# Substitutions in a nanobody against UPF0125 protein DCE12_05220

The nanobody covers a patch of UPF0125 protein DCE12_05220, from Pseudomonadota, formed by a strand, nearby helical turns and the N-terminal loop. Glutamates lie among hydrophobic side chains and exposed backbone.

Target sequence: MAQRRCTENASLLNVTVVYALPQELFQEALELCPGSRVRDALAQSGVLEAFPEIDVESVPLGIFSRRVELDTPLTEGDRVEIYRPLKLSPTDARRLRAERRRVSRPKA

Starting nanobody: QVQLVESGGGLVQAGGSLRLSCAASGSIASANSVGWYRQAPGKQRELVAAIFRSGFIFYADSVKGRFTLSRDNAKNTVYLQMNSLKPEDTAVYYCNVRDGGSYWGQGTQVTVSS

This is the structural model for those sequences.
């Protein structure tokens, strides 16, 4: 249940997670274990729970304006950007939903 | 590793108040986030409120204006003041700390009767 802290030497990664909203900005600095990936930054930030409209499987992500993926490794000082989709046409909405193909819970 | 112990739950009438406490066995001052989730029977666990490393505090829309999250770093304790309680606030409330890992308490039952 409880997970161990990083067992490697204490050089933690300092990264930032950013999600821009029309009237506010979510911006949080995190300390992560070495070897962490973009998905770990999202999980540790709590942003996905705070903004459930974010579909982690399809949301566009970047680091310093470069597109990245959930498995992209992080480096010191990375700024992970969660891009808010523009208002979507019905076609674009269907495309995004088609990319959300996960069977995530065999158990409730 | 961090151990979390919740307290302060119970039975209360609608419109009443409760204060939940979460005592951590170690420092939470450097945690990535500290907060409260809740899970009603048959529903998914949802974020209620969290304090992030920056000091920013998030509240779910359903509790804004009624619940207040705070912490006392000297005591390694997080509090959730719940005012104007409604029957739909009935749930098991869990403390959560994210600090490289994700740590959860055992939960405390809150029941709001009409």

All structures and outcomes here are computed predictions, untested by experiment. Residues are numbered sequentially along each chain, with no antibody scheme. Each candidate is made from, and compared with, the template, meaning the best design so far.

## Arg98→Thr

The binder's Arg98, in CDR3, forms a salt bridge with target Glu49, lies against Gln44 and hydrogen-bonds to the Ala43 backbone. What does threonine do here?

Predicted binding is far weaker, and the candidate cannot be placed reliably on the target. Threonine is probably too short to span these partners, and it offers Glu49 no positive charge.

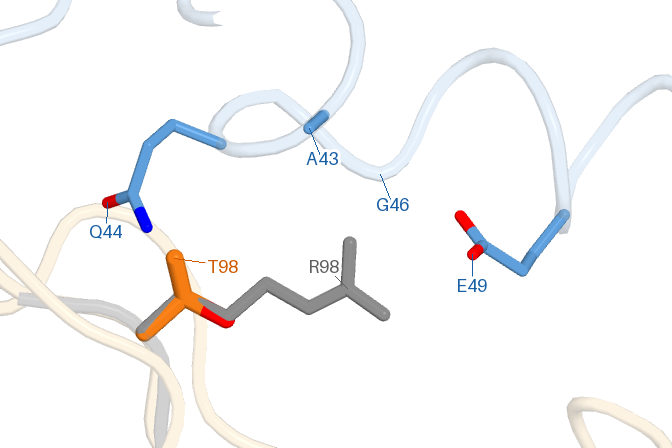
Arg98→Thr is overlaid on the template's pose, with the old side chain gray, the new one orange, and target Ala43, Gln44 and Glu49 blue. Here and below, any dashes link polar atoms that lie close in one sampled model; the description keeps to bonds found in a majority of the models.

## Ser54→Thr and Phe58→Asn

In CDR2, Ser54 hydrogen-bonds to target Glu28 through both backbone and side chain, while Phe58 rests on target Ala50. How do threonine and asparagine compare?

Predicted affinity falls, and the binding position becomes uncertain. Threonine's branch may crowd the strand, or asparagine may cover Ala50 poorly; the two effects cannot be separated.

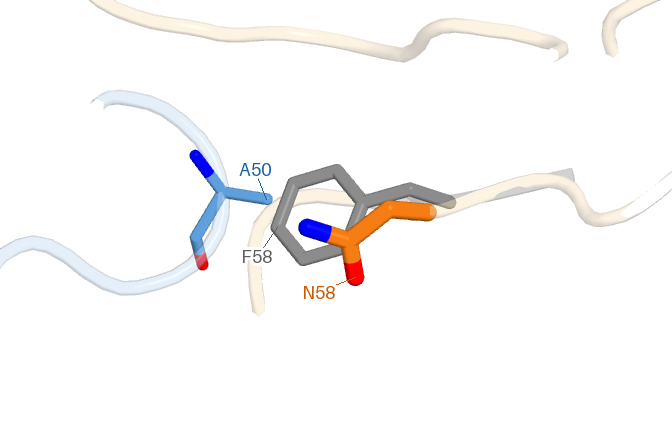
Phe58→Asn is overlaid on the template's pose beside target Ala50.

## Ser33→Met and Arg53→Ser

Ser33 in CDR1 grazes target Gln44. Arg53 in CDR2 lies along target Glu31, forms a salt bridge with it and bonds through its backbone to Glu28. What if they become methionine and serine?

By the model, this candidate is far less likely to bind, and no dependable arrangement emerges. Losing the Glu31 contact is a plausible cause, though either substitution could contribute.

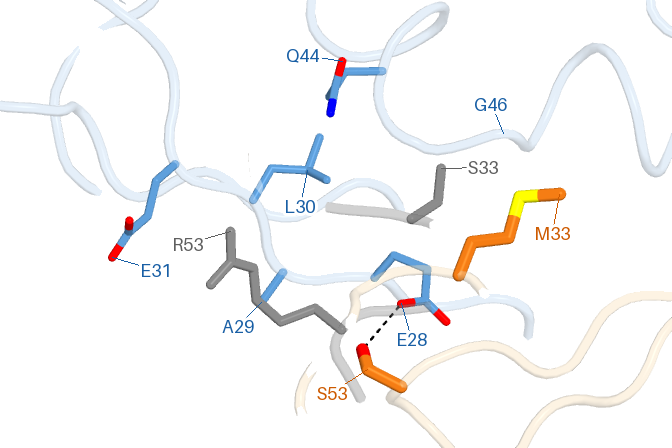
Ser33→Met and Arg53→Ser appear with target Glu28, Glu31 and Gln44.

## Phe56→Met

Phe56 in CDR2 only brushes target Glu28. Does methionine change anything?

Predicted binding is stronger, and this candidate becomes the template. Met56 settles against target Phe26, suggesting that a flexible hydrophobic chain reaches a surface the rigid ring misses.

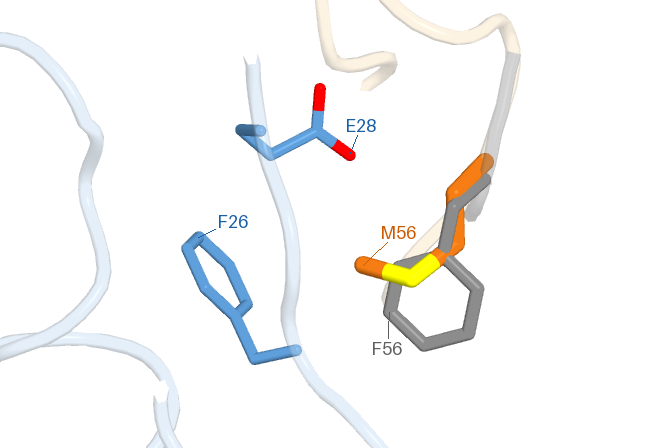
Phe56→Met appears with target Phe26 and Glu28.

## Ser102→Glu

Ser102 in CDR3 shares a backbone-to-backbone hydrogen bond with target Gln3. What follows when it becomes glutamate?

Predicted affinity rises, so Glu102 joins the template. The same bond persists, leaving the gain unexplained by contacts. Longer-range attraction to the target's Arg4 and Arg5 is one possibility.

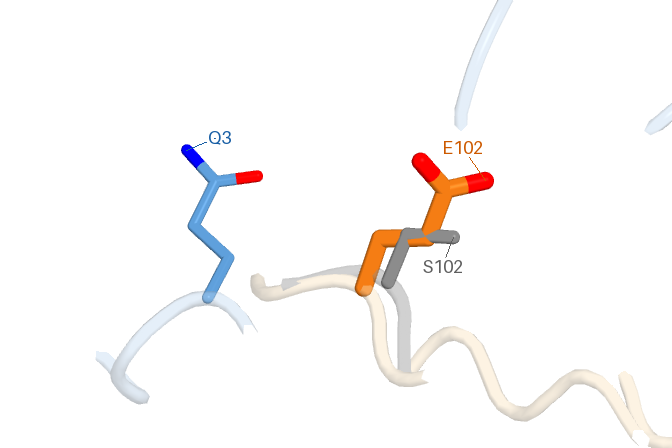
Ser102→Glu is shown beside target Gln3.

## Ser54→Phe and Phe58→Tyr

Binder Ser54 hydrogen-bonds to target Glu28, and binder Phe58 covers target Ala50. How does a candidate with phenylalanine and tyrosine fare?

Its predicted binding is much weaker, with no trustworthy placement. Phenylalanine cannot make serine's side-chain hydrogen bond and may be too bulky beside the strand, although tyrosine could share responsibility.

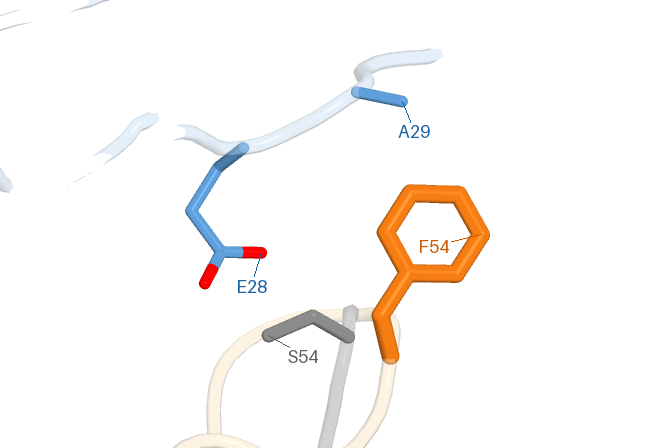
Ser54→Phe is overlaid on the template's pose near target Glu28 and Ala29.

## Phe58→Tyr and Arg98→Gly

Phe58 in CDR2 contacts target Ala50, while Arg98 in CDR3 engages target Ala43, Gln44 and Glu49. What comes of adding a hydroxyl to the first and removing the second's side chain?

Predicted affinity falls steeply, and the geometry of the complex is unresolved. The earlier threonine result points to the loss of Arg98, while tyrosine's own effect remains unknown.

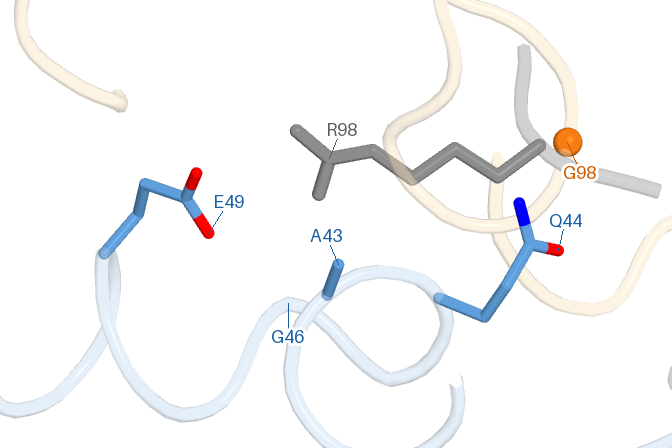
Arg98→Gly is overlaid on the template's pose near target Ala43, Gln44 and Glu49.

## Arg53→Ser

Binder Arg53 meets target Glu28 with its backbone and Glu31 with its side chain. What does serine do on its own?

The model makes binding far less likely and finds no reliable placement. This substitution alone therefore suffices for a large loss, probably because serine cannot reach Glu31.

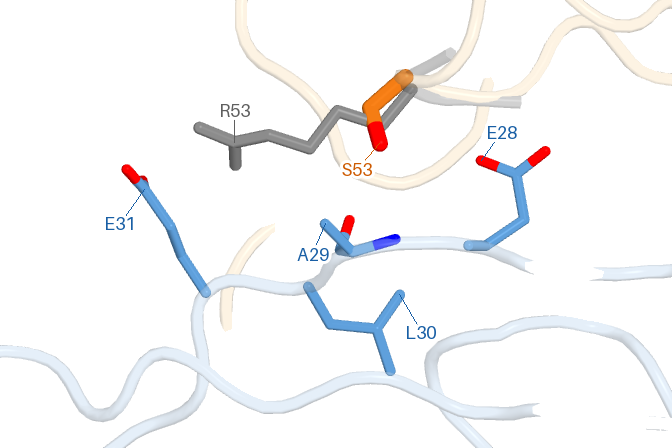
Arg53→Ser is overlaid on the template's pose along target Glu28 to Glu31.

## Ser33→Leu and Ser54→Asn

Binder Ser33 skims target Gln44, and binder Ser54 hydrogen-bonds to target Glu28. How do leucine and asparagine perform?

Predicted affinity is about level, and the template stays. Leu33 only brushes target Gln44, Ser45 and Gly46. Asn54 keeps the Glu28 bonds and adds one to the target's Gln27 backbone, while framework Tyr37 gains one to target Glu49. The new bonds may merely repay the cost of displacing water.

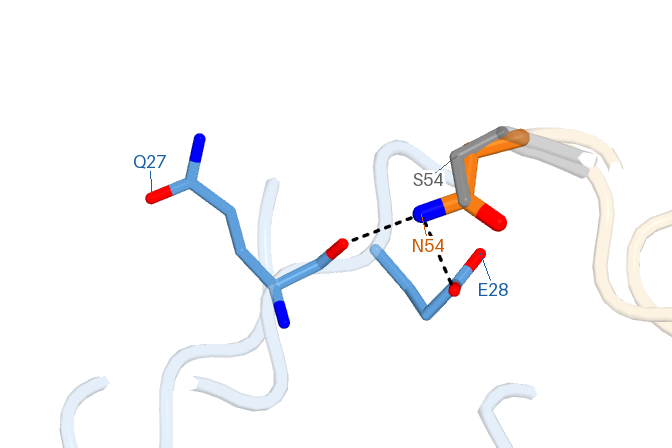
Ser54→Asn appears with target Gln27 and Glu28.

## Ser33→Met and Phe58→His

Ser33 in CDR1 hardly meets target Gln44, and Phe58 in CDR2 leans on target Ala50. What happens with methionine and histidine?

Predicted binding strengthens, and both substitutions enter the template. Met33 lies against target Glu49, while His58 keeps the Ala50 contact and hydrogen-bonds to the Glu49 backbone. Binder Tyr37 also bonds to Glu49, and binder Asn32 and Phe52 gain packing against target Gln44 and Ala50, respectively. A closer fit around the helical turns seems likely, but neither substitution can be credited alone.

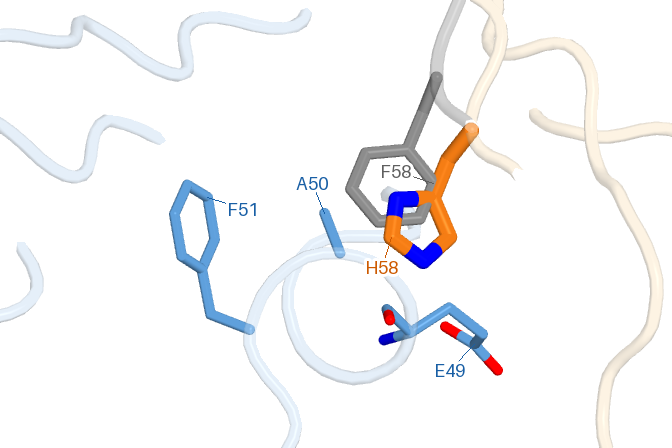
Phe58→His is shown with target Glu49, Ala50 and Phe51.

## Ser30→Asn and Arg53→Ser

Ser30 in CDR1 grazes target Glu31. Binder Arg53 pairs with that glutamate and bonds to target Glu28 and, in this template, the Ala29 backbone. What do asparagine and serine bring?

Predicted affinity falls sharply. Asn30 makes no lasting contact, and Ser53 bonds only to Glu28. Binder His58 gains a bond to the target's Ala50 backbone, but binder Asn32 and Met33 lose contacts. Releasing Glu31 probably accounts for much of the drop.

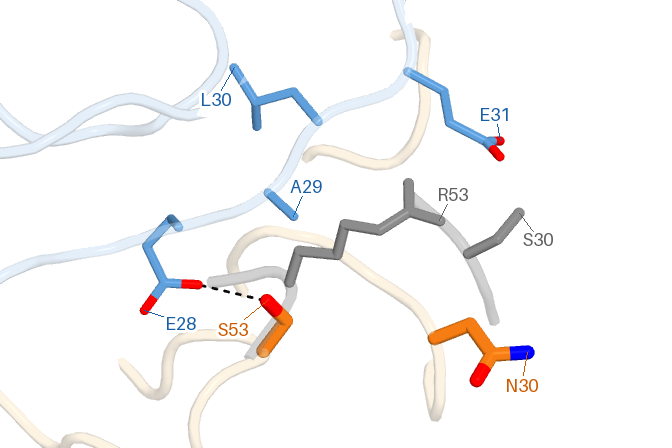
Ser30→Asn and Arg53→Ser appear along target Glu28 to Glu31.

## Tyr103→Leu

Tyr103 in CDR3 makes only glancing contact with target Gln3 and Arg4. How does leucine compare?

By the model, binding is about as likely, and the template is kept. Leu103 rests against Gln3, but this contact with the terminal loop apparently adds little.

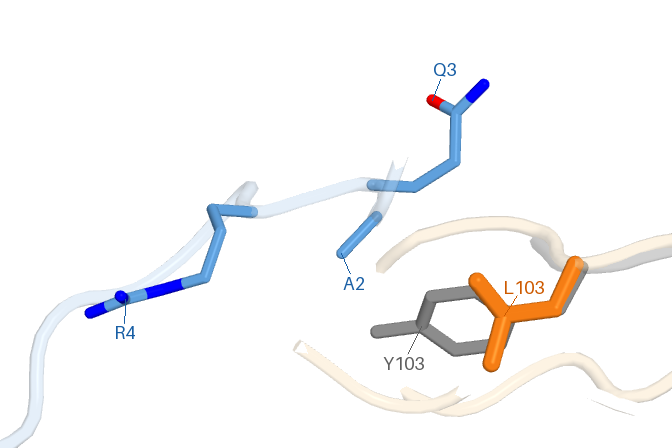
Tyr103→Leu is shown with target Ala2, Gln3 and Arg4.

## Arg53→Ser with Met33 and His58 present

Binder Arg53 contacts target Glu28, Ala29 and Glu31. How does serine alone fare in the current template?

Predicted binding is far weaker. Ser53 hydrogen-bonds to Glu28 and the Ala29 backbone but loses both the packing and the salt bridge with Glu31. Those remaining bonds apparently cannot replace a side chain that reaches Glu31.

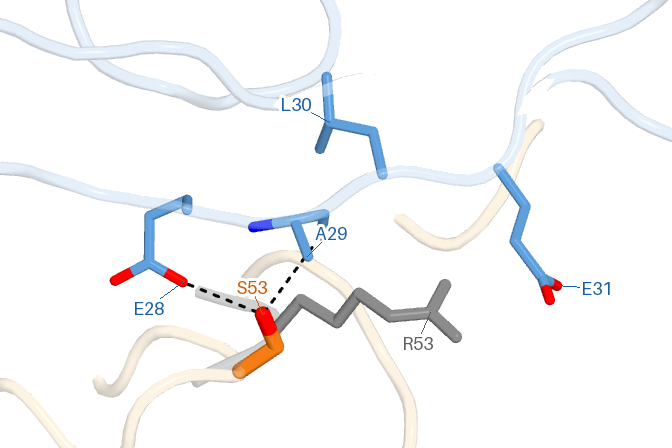
Arg53→Ser appears with target Glu28, Ala29 and Glu31.

## Tyr103→His

Binder Tyr103 sits at the fringe of target Gln3 and Arg4. What does histidine's smaller ring do?

Predicted affinity holds roughly steady, so tyrosine stays. His103 touches the same residues just as lightly. Together with the leucine result, this suggests that the side chain here contributes little.

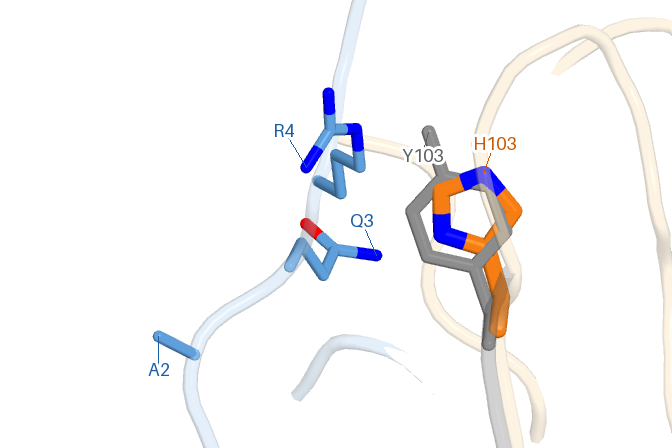
Tyr103→His is drawn beside target Ala2, Gln3 and Arg4.

## Arg53→Tyr

Binder Arg53 bonds to target Glu28 and Ala29 and lays its charged side chain along Glu31. What is the effect of tyrosine?

Predicted binding is essentially unchanged, and the template keeps arginine. Tyr53 lies against Ala29 and Glu31 and hydrogen-bonds to Glu31, although binder Met56 loses contact with target Phe26. Positive charge thus seems dispensable if the side chain can both cover Glu31 and donate a hydrogen bond to it.

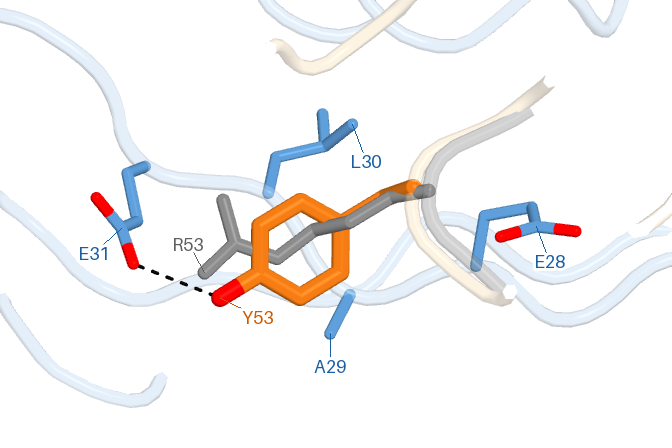
Arg53→Tyr appears with target Glu28, Ala29 and Glu31.

## Arg53→Ser and Gly100→Ser

Binder Arg53 engages target Glu28, Ala29 and Glu31, while the backbone of Gly100 in CDR3 hydrogen-bonds to target Gln44. What if both become serine?

The candidate is much less likely to bind, by the model. Ser53 holds only Glu28, and Ser100 loses the Gln44 bond. Binder Asn32, Met33 and His58 also shed contacts. Arg53→Ser could explain the drop by itself, so the cost of replacing glycine is unclear.

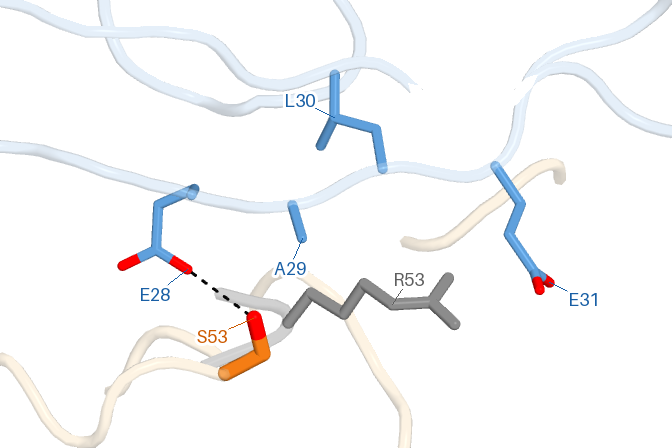
Arg53→Ser is drawn along target Glu28 to Glu31.

## What this target wants from a binder

The best design carries Ser33→Met, Phe56→Met, Phe58→His and Ser102→Glu. Its predicted binding is far stronger than the starting nanobody's, and its interface is modelled with confidence.

Final sequence: QVQLVESGGGLVQAGGSLRLSCAASGSIASANMVGWYRQAPGKQRELVAAIFRSGMIHYADSVKGRFTLSRDNAKNTVYLQMNSLKPEDTAVYYCNVRDGGEYWGQGTQVTVSS

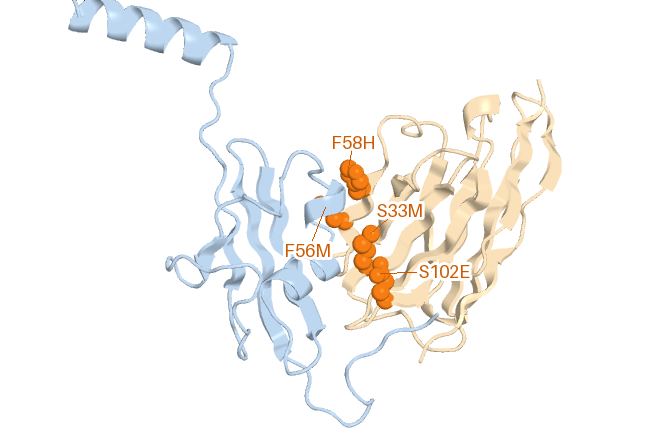
The final complex shows the target in pale blue, the binder in pale orange and the substituted side chains as orange spheres.

Along the target's strand, the predictions favor a long hydrogen-bond donor, arginine or tyrosine, at binder position 53 to reach Glu31. They also favor a small polar residue at 54 facing target Glu28, and methionine at 56 against target Phe26. Binder Asn32 and Phe52 link the strand to the helical turns, though neither is varied.

At those turns, the predictions favor binder Arg98 opposite target Glu49, supported by Met33 and His58 as a pair, while the backbones of Gly100 and Gly101 bond to target Gln44. Near the target's N-terminus, glutamate is preferred to serine at binder position 102, and 103 tolerates tyrosine, leucine or histidine.

The predictions argue most clearly against short side chains at binder positions 53 and 98 and, less certainly, against a bulky hydrophobic residue at 54.